The target was a DUF6980 domain-containing protein from Eubacteriales: MMTFCCEDMKNNINTNCCEHNEKFQCSDSLIYYDLIFDEYGLIVHDGGNSYILIKFCPWCGAELPESKRDKWFEELEQLGYDSPYDKEIPQKYKSDKWYR

The starting design was an 88-residue minibinder: PKNELISLLNQLAKITLENGKPALSKRIKRIIEKVKNAKDSDKEELAKLANGAIVKMEWYMRPSKILEEKAPPVYLKVVEFKQELLNQ

Folding the sequences together gives this model.
């Protein structure tokens, strides 16, 4: 039920050509959207899982949200979490609920 | 072991600042202050603080190709430091 800026963005994010949820290994998949950080990236198809943050949709030109990654870490630090793996972080930080 | 960790984390803070991640650099500097306040003999606390930096680097390198290219010479030394400390 995600609302995207255009059909091309929606179709690419929803590309499902890989059997193991391995979007980064699917050569037709170009855009990664990270729900936790509300950020969009161009997938670097170099055998890893890296991407390059983008500011505008490459199809329709719409401005995309600024990444919430810095704020996510700041909020967790203020709550006393030095690492999201050393303690169980609140469930809302495992989804978009911490900013929606 | 405390001074070695401080030296490595200062190098990470510099790399992250120079490569467009000042918020990450600031967080690494906060970890440096916690290391300065820890006892040199407290291996578990030093390992925990090193791990905090390791995880932050891992999460930021994924969306930053420049950090993924520039950070590993120092980042991997922090990983090694943590591993060696926990093996003592």

The target's site combined aromatic residues (Phe37, Trp72, Phe73, Tyr85), acidic ones (Asp70, Glu74, Glu77, Asp82) and a strand bearing Tyr51 and Leu53. All structures and binding outcomes here were computed, not measured. Substituted residues belong to the binder, and their contact partners to the target.

## Design 1: K34R

Lys34 formed a salt bridge with the target's Asp82. The K34R variant was predicted to associate more readily than the starting design and became the reference. Arginine kept the bridge, perhaps with better geometry.

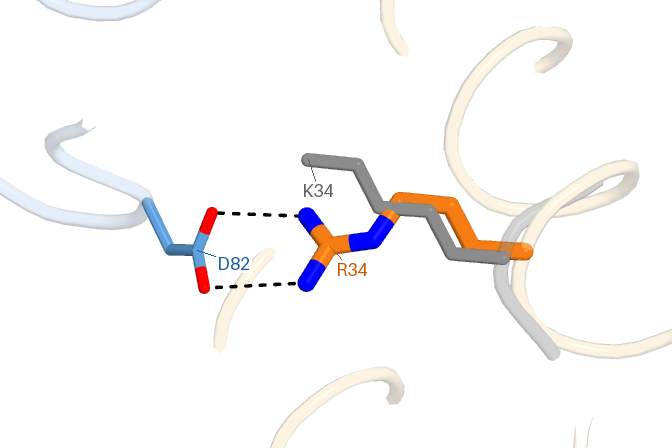
K34R beside Asp82, with the old side chain gray, the new orange and target residues blue. Throughout, dashed lines are the polar contacts of just the one model drawn; a bond that most other predictions lack is treated as absent in the text.

## Design 2: R27M, N51D

Arg27 bridged to Asp70 and Glu74 and touched Phe73; Asn51 had no steady partner. The modelled binder held on far more tightly and became the reference. Met27 lay against the same three residues, suggesting that nonpolar packing suited this spot better than charge, though N51D may have contributed.

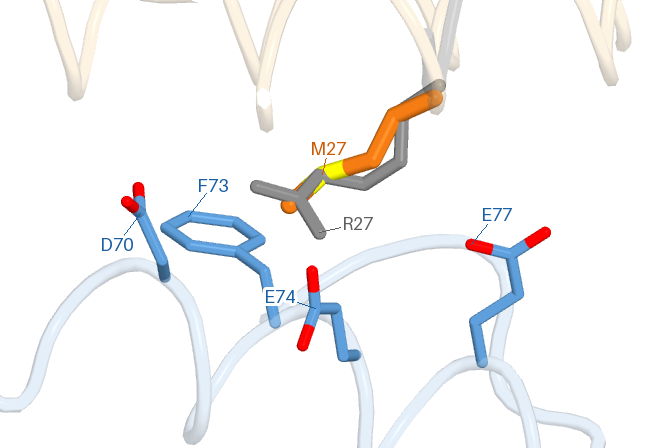
R27M beside target Asp70, Phe73, Glu74 and Glu77.

## Design 3: M27A, K48M, P63K

Met27 touched Asp70, Phe73 and Glu74, Lys48 bridged to Asp82, and Pro63 rested against Tyr51, Leu53 and Arg69. The predicted interaction weakened greatly. No reliable binding arrangement emerged, so contacts could not explain the loss.

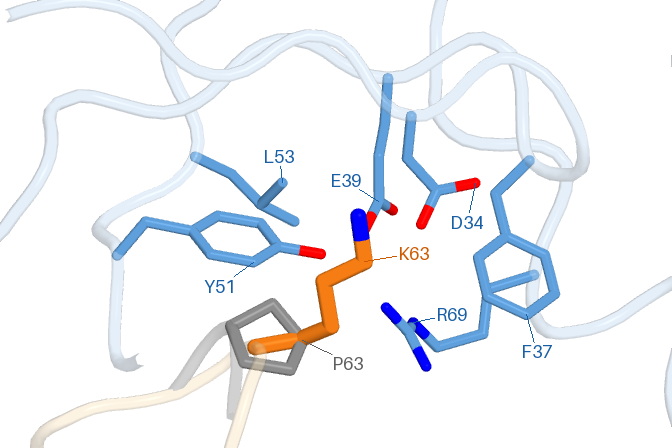
P63K, overlaid on the earlier pose, near target Tyr51, Leu53 and Arg69.

## Design 4: A23F, E68F

Ala23 touched Asp70, while Glu68 hydrogen-bonded to Ser50 near the like-charged Asp46. This variant was predicted to associate less readily. Phe23 also reached Glu74, but Phe68 had no steady partner, and the binder's Met27 shifted toward Glu77. Crowding or the lost hydrogen bond may have been responsible.

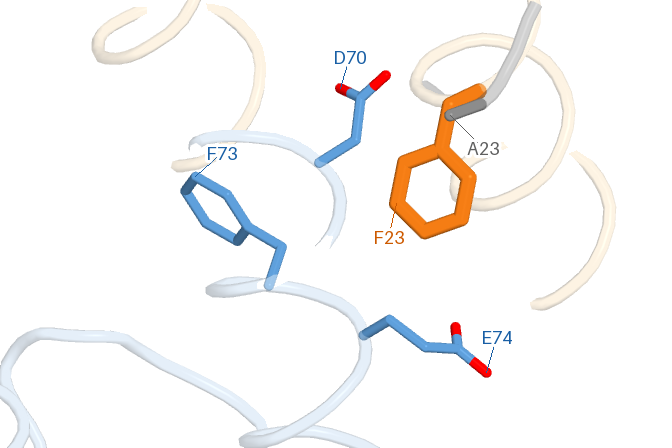
A23F beside target Asp70, Phe73 and Glu74.

## Design 5: W59Y, P63G, S64N

Trp59, in helix 3, nestled among Phe37, Trp72, Phe73, Pro84 and Tyr85; in the following loop, Pro63 lay on the target's strand and Ser64 grazed Tyr51. The modelled hold was far looser. Tyr59 missed Pro84 and Tyr85, and Gly63 only brushed the strand, probably leaving both surfaces underfilled.

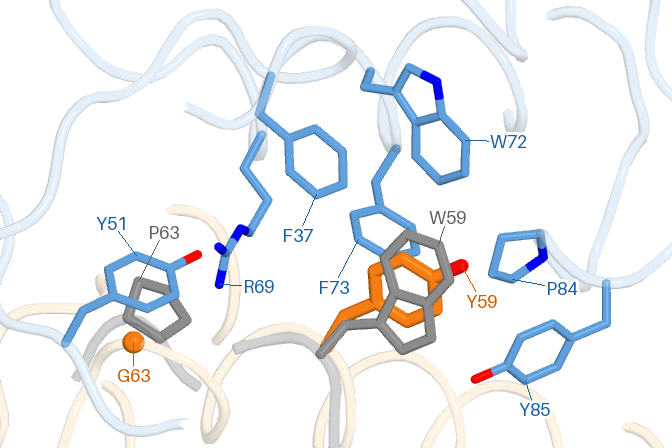
W59Y and P63G among target Phe37, Tyr51, Trp72, Phe73 and Tyr85.

## Design 6: G52I, E69I, P72F

Gly52 scarcely reached Asp82, and the binder's Glu69 and Pro72, in helix 4, had no steady partners. The computed interaction strengthened, making this the reference. Ile52 settled against Asp82, plausibly filling a gap. Ile69 and Phe72 stayed off the interface but could have affected the fold.

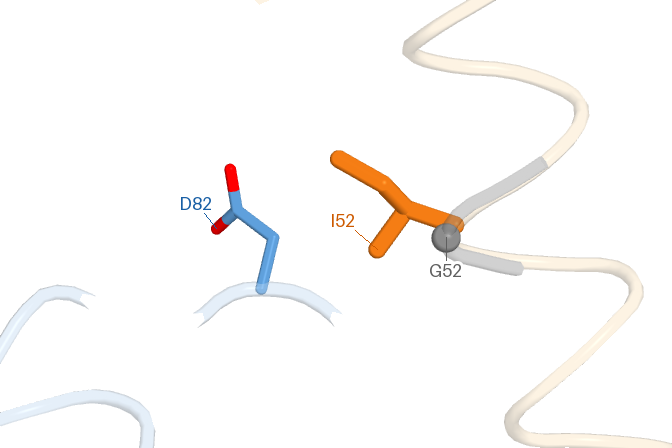
G52I beside target Asp82.

## Design 7: Y60H

Tyr60 lay against Arg69 and Phe73 and hydrogen-bonded to Asp70. The variant was predicted to associate less readily. Histidine kept the packing but lost the bond, probably because it lacked tyrosine's reach.

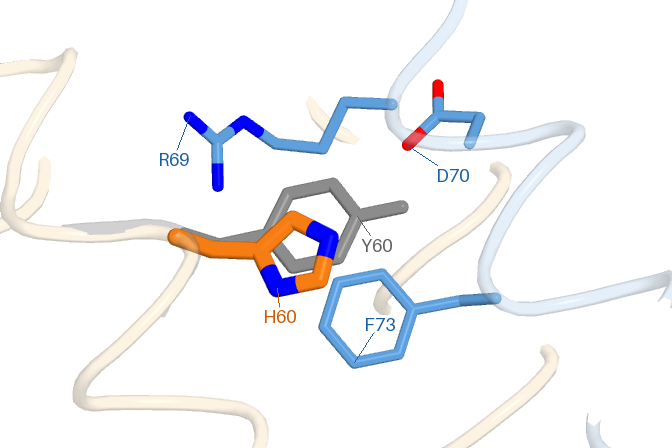
Y60H beside target Arg69, Asp70 and Phe73.

## Design 8: K48H, V55N, R62N

Lys48 now only grazed Asp82, Val55 covered Pro84 and Tyr85, and Arg62 lay along Asn49 and Tyr51, hydrogen-bonding to their backbones. The modelled binder held on more loosely. Asn55 added a hydrogen bond to Ser83, but Asn62 merely skimmed Asn49 and Ser50, and the binder's Pro63 left Leu53 and Arg69. Lost packing apparently outweighed new polar contacts.

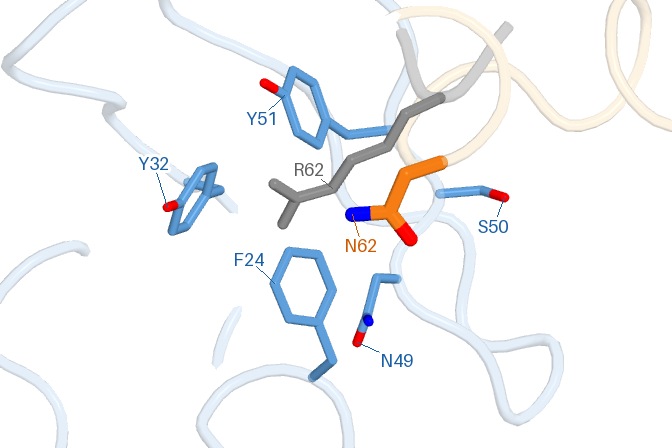
R62N beside target Asn49, Ser50 and Tyr51.

## Design 9: W59Q, R62I, P63S

Trp59 occupied the target's aromatic cluster, while Arg62 and Pro63 both met Tyr51. The predicted interaction weakened sharply. Within the cluster, Gln59 retained only Phe73; Ile62 lost Asn49, and Ser63 hydrogen-bonded to Arg69. Removing the large indole ring was a likely cost, though not isolated here.

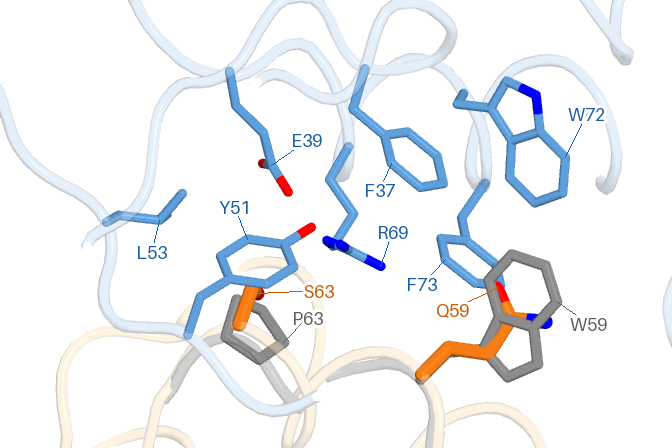
W59Q and P63S among target Phe37, Tyr51, Arg69, Trp72 and Phe73.

## Design 10: I52L, K56A, S64A

Ile52 rested on Asp82, Lys56 brushed Phe73 and Asp82, and Ser64 grazed Tyr51. The variant was predicted to associate far less readily. Leu52 moved to Ser83, Tyr85 and Asp86, Ala56 met Ser83, and Ala64 had no steady partner. The binder's Trp59 lost its hydrogen bond to Tyr85, suggesting a shift into a poorer fit.

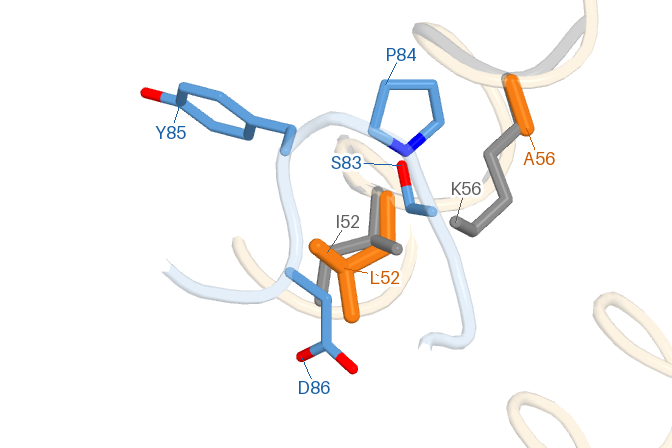
I52L and K56A near target Ser83, Tyr85 and Asp86, with the old binder overlaid on the new pose.

## Design 11: R30K, W59Y, P63Y

Arg30 bridged to Glu77, Trp59 filled the aromatic cluster, and Pro63 touched Tyr51, Leu53 and Arg69. The computed hold was much looser. Tyr63 kept proline's partners, but Lys30 lost the bridge and Tyr59 again missed Tyr85, both perhaps for want of reach.

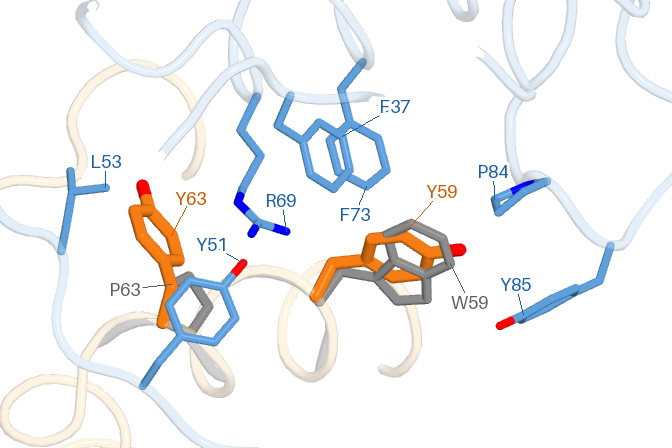
W59Y and P63Y among target Phe37, Tyr51, Leu53, Phe73 and Tyr85.

## Design 12: M27R, I52V, Y60Q

Met27 touched Phe73 and Glu74, Ile52 met Asp82, and Tyr60 engaged Arg69, Asp70 and Phe73. The modelled interaction weakened greatly. Arg27 bridged to Asp70 and Val52 retained Asp82, while Gln60 kept the Asp70 hydrogen bond but lost Phe73. Polar contacts again seemed a poor substitute for packing.

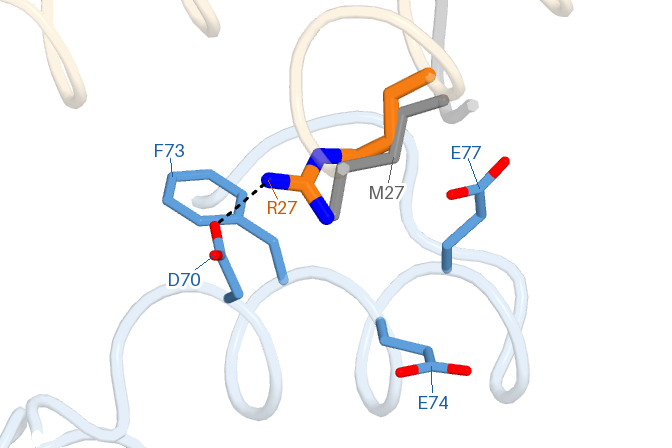
M27R beside target Asp70, Phe73, Glu74 and Glu77.

## Design 13: A23P, P63D

Ala23 touched Asp70, and Pro63 sat against Tyr51, Leu53 and Arg69. The variant was predicted to associate much less readily. Both positions kept their partners, and Asp63 gained a salt bridge to Arg69 but approached the target's Glu39. Charge repulsion, or proline straining helix 2, could explain the loss.

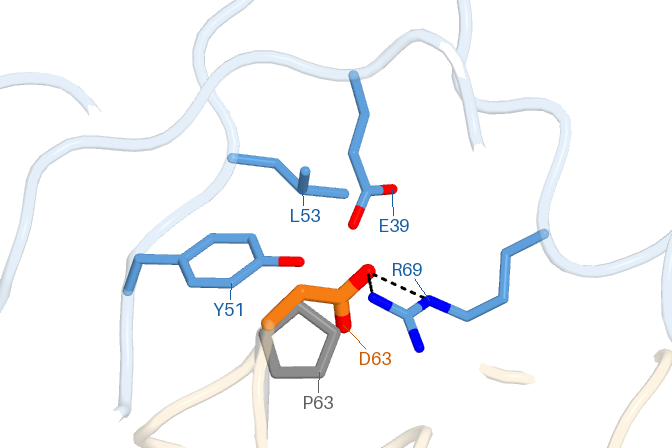
P63D among target Glu39, Tyr51, Leu53 and Arg69.

## Design 14: M27K, R34L, R62G

Met27 lay on Phe73 and Glu74, Arg34 bridged to Asp82, and Arg62 engaged Asn49 and Tyr51. The binder was expected to hold on far more loosely. It could not be placed reliably, leaving the cause uncertain.

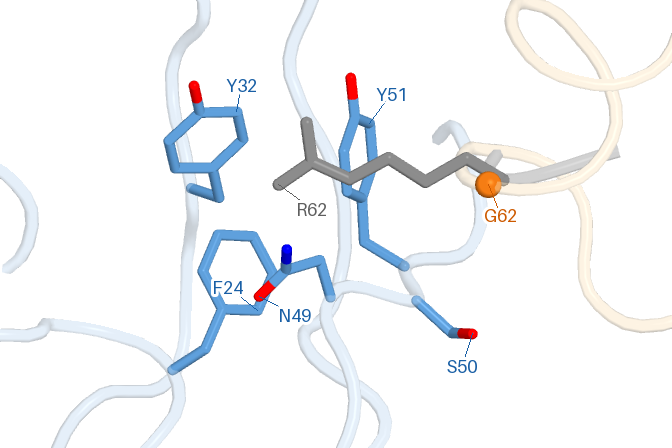
R62G with target Asn49, Ser50 and Tyr51.

## Design 15: R30E, Y60F, R62G

Arg30 paired with Glu77, Tyr60 hydrogen-bonded to Asp70, and Arg62 to Asn49 and Tyr51. The predicted interaction weakened severely, with no dependable model of the complex. On chemical grounds, Glu30 might have repelled Glu77, while the other substitutions removed hydrogen-bonding groups.

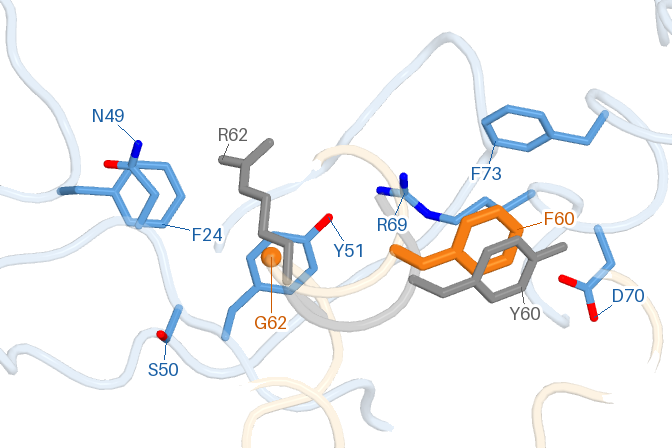
R62G and Y60F with target Asn49, Tyr51, Arg69, Asp70 and Phe73.

## Design 16: R62I, S64Q

Arg62 lay along Asn49 and Tyr51, and Ser64 brushed Tyr51. The variant was predicted to associate far less readily. Ile62 only skimmed Asn49 and Ser50, and Gln64 took over Leu53 from the binder's Pro63, suggesting a disturbed fit against the strand.

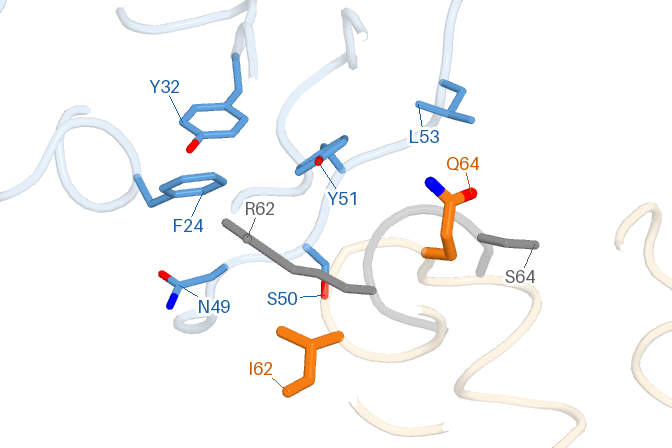
R62I and S64Q beside target Asn49, Ser50, Tyr51 and Leu53.

## What the predictions favored

Design 6 was the best overall. Carrying R27M, K34R, N51D, G52I, E69I and P72F, it was predicted to bind far better than the starting design, with a confidently modelled interface.

Its sequence was: PKNELISLLNQLAKITLENGKPALSKMIKRIIERVKNAKDSDKEELAKLADIAIVKMEWYMRPSKILEIKAFPVYLKVVEFKQELLNQ

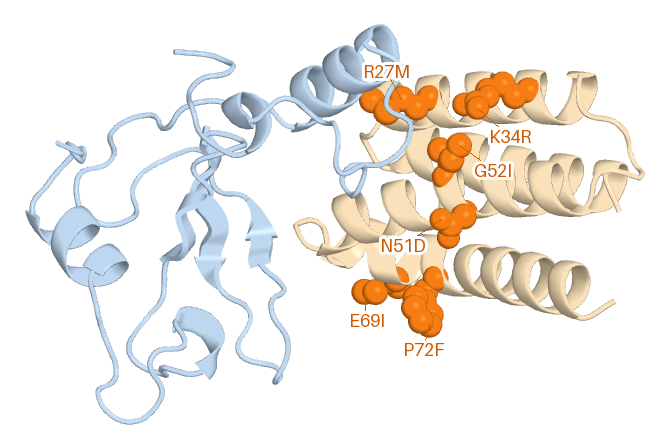
The final complex, with the target pale blue, the binder pale orange and substituted side chains as orange spheres.

The predictions favored a binder centered on Trp59, large enough to span the target's aromatic cluster and hydrogen-bond to Tyr85. Beside it, the binder's Tyr60 supplied a ring for Phe73 and a hydroxyl for Asp70, while Arg62 and Pro63 fitted around Tyr51. Nonpolar side chains suited binder positions 27, 52 and 55, a small one suited 23, and arginines at 30 and 34 paired with the target's Glu77 and Asp82.

The changes to avoid, by these predictions, were smaller side chains at binder positions 59, 60 or 62, replacement of Pro63, positive charge at 27, and bulk or proline at 23. Only K34R and Y60H were tested alone, so the other preferences remained inferences from combined substitutions.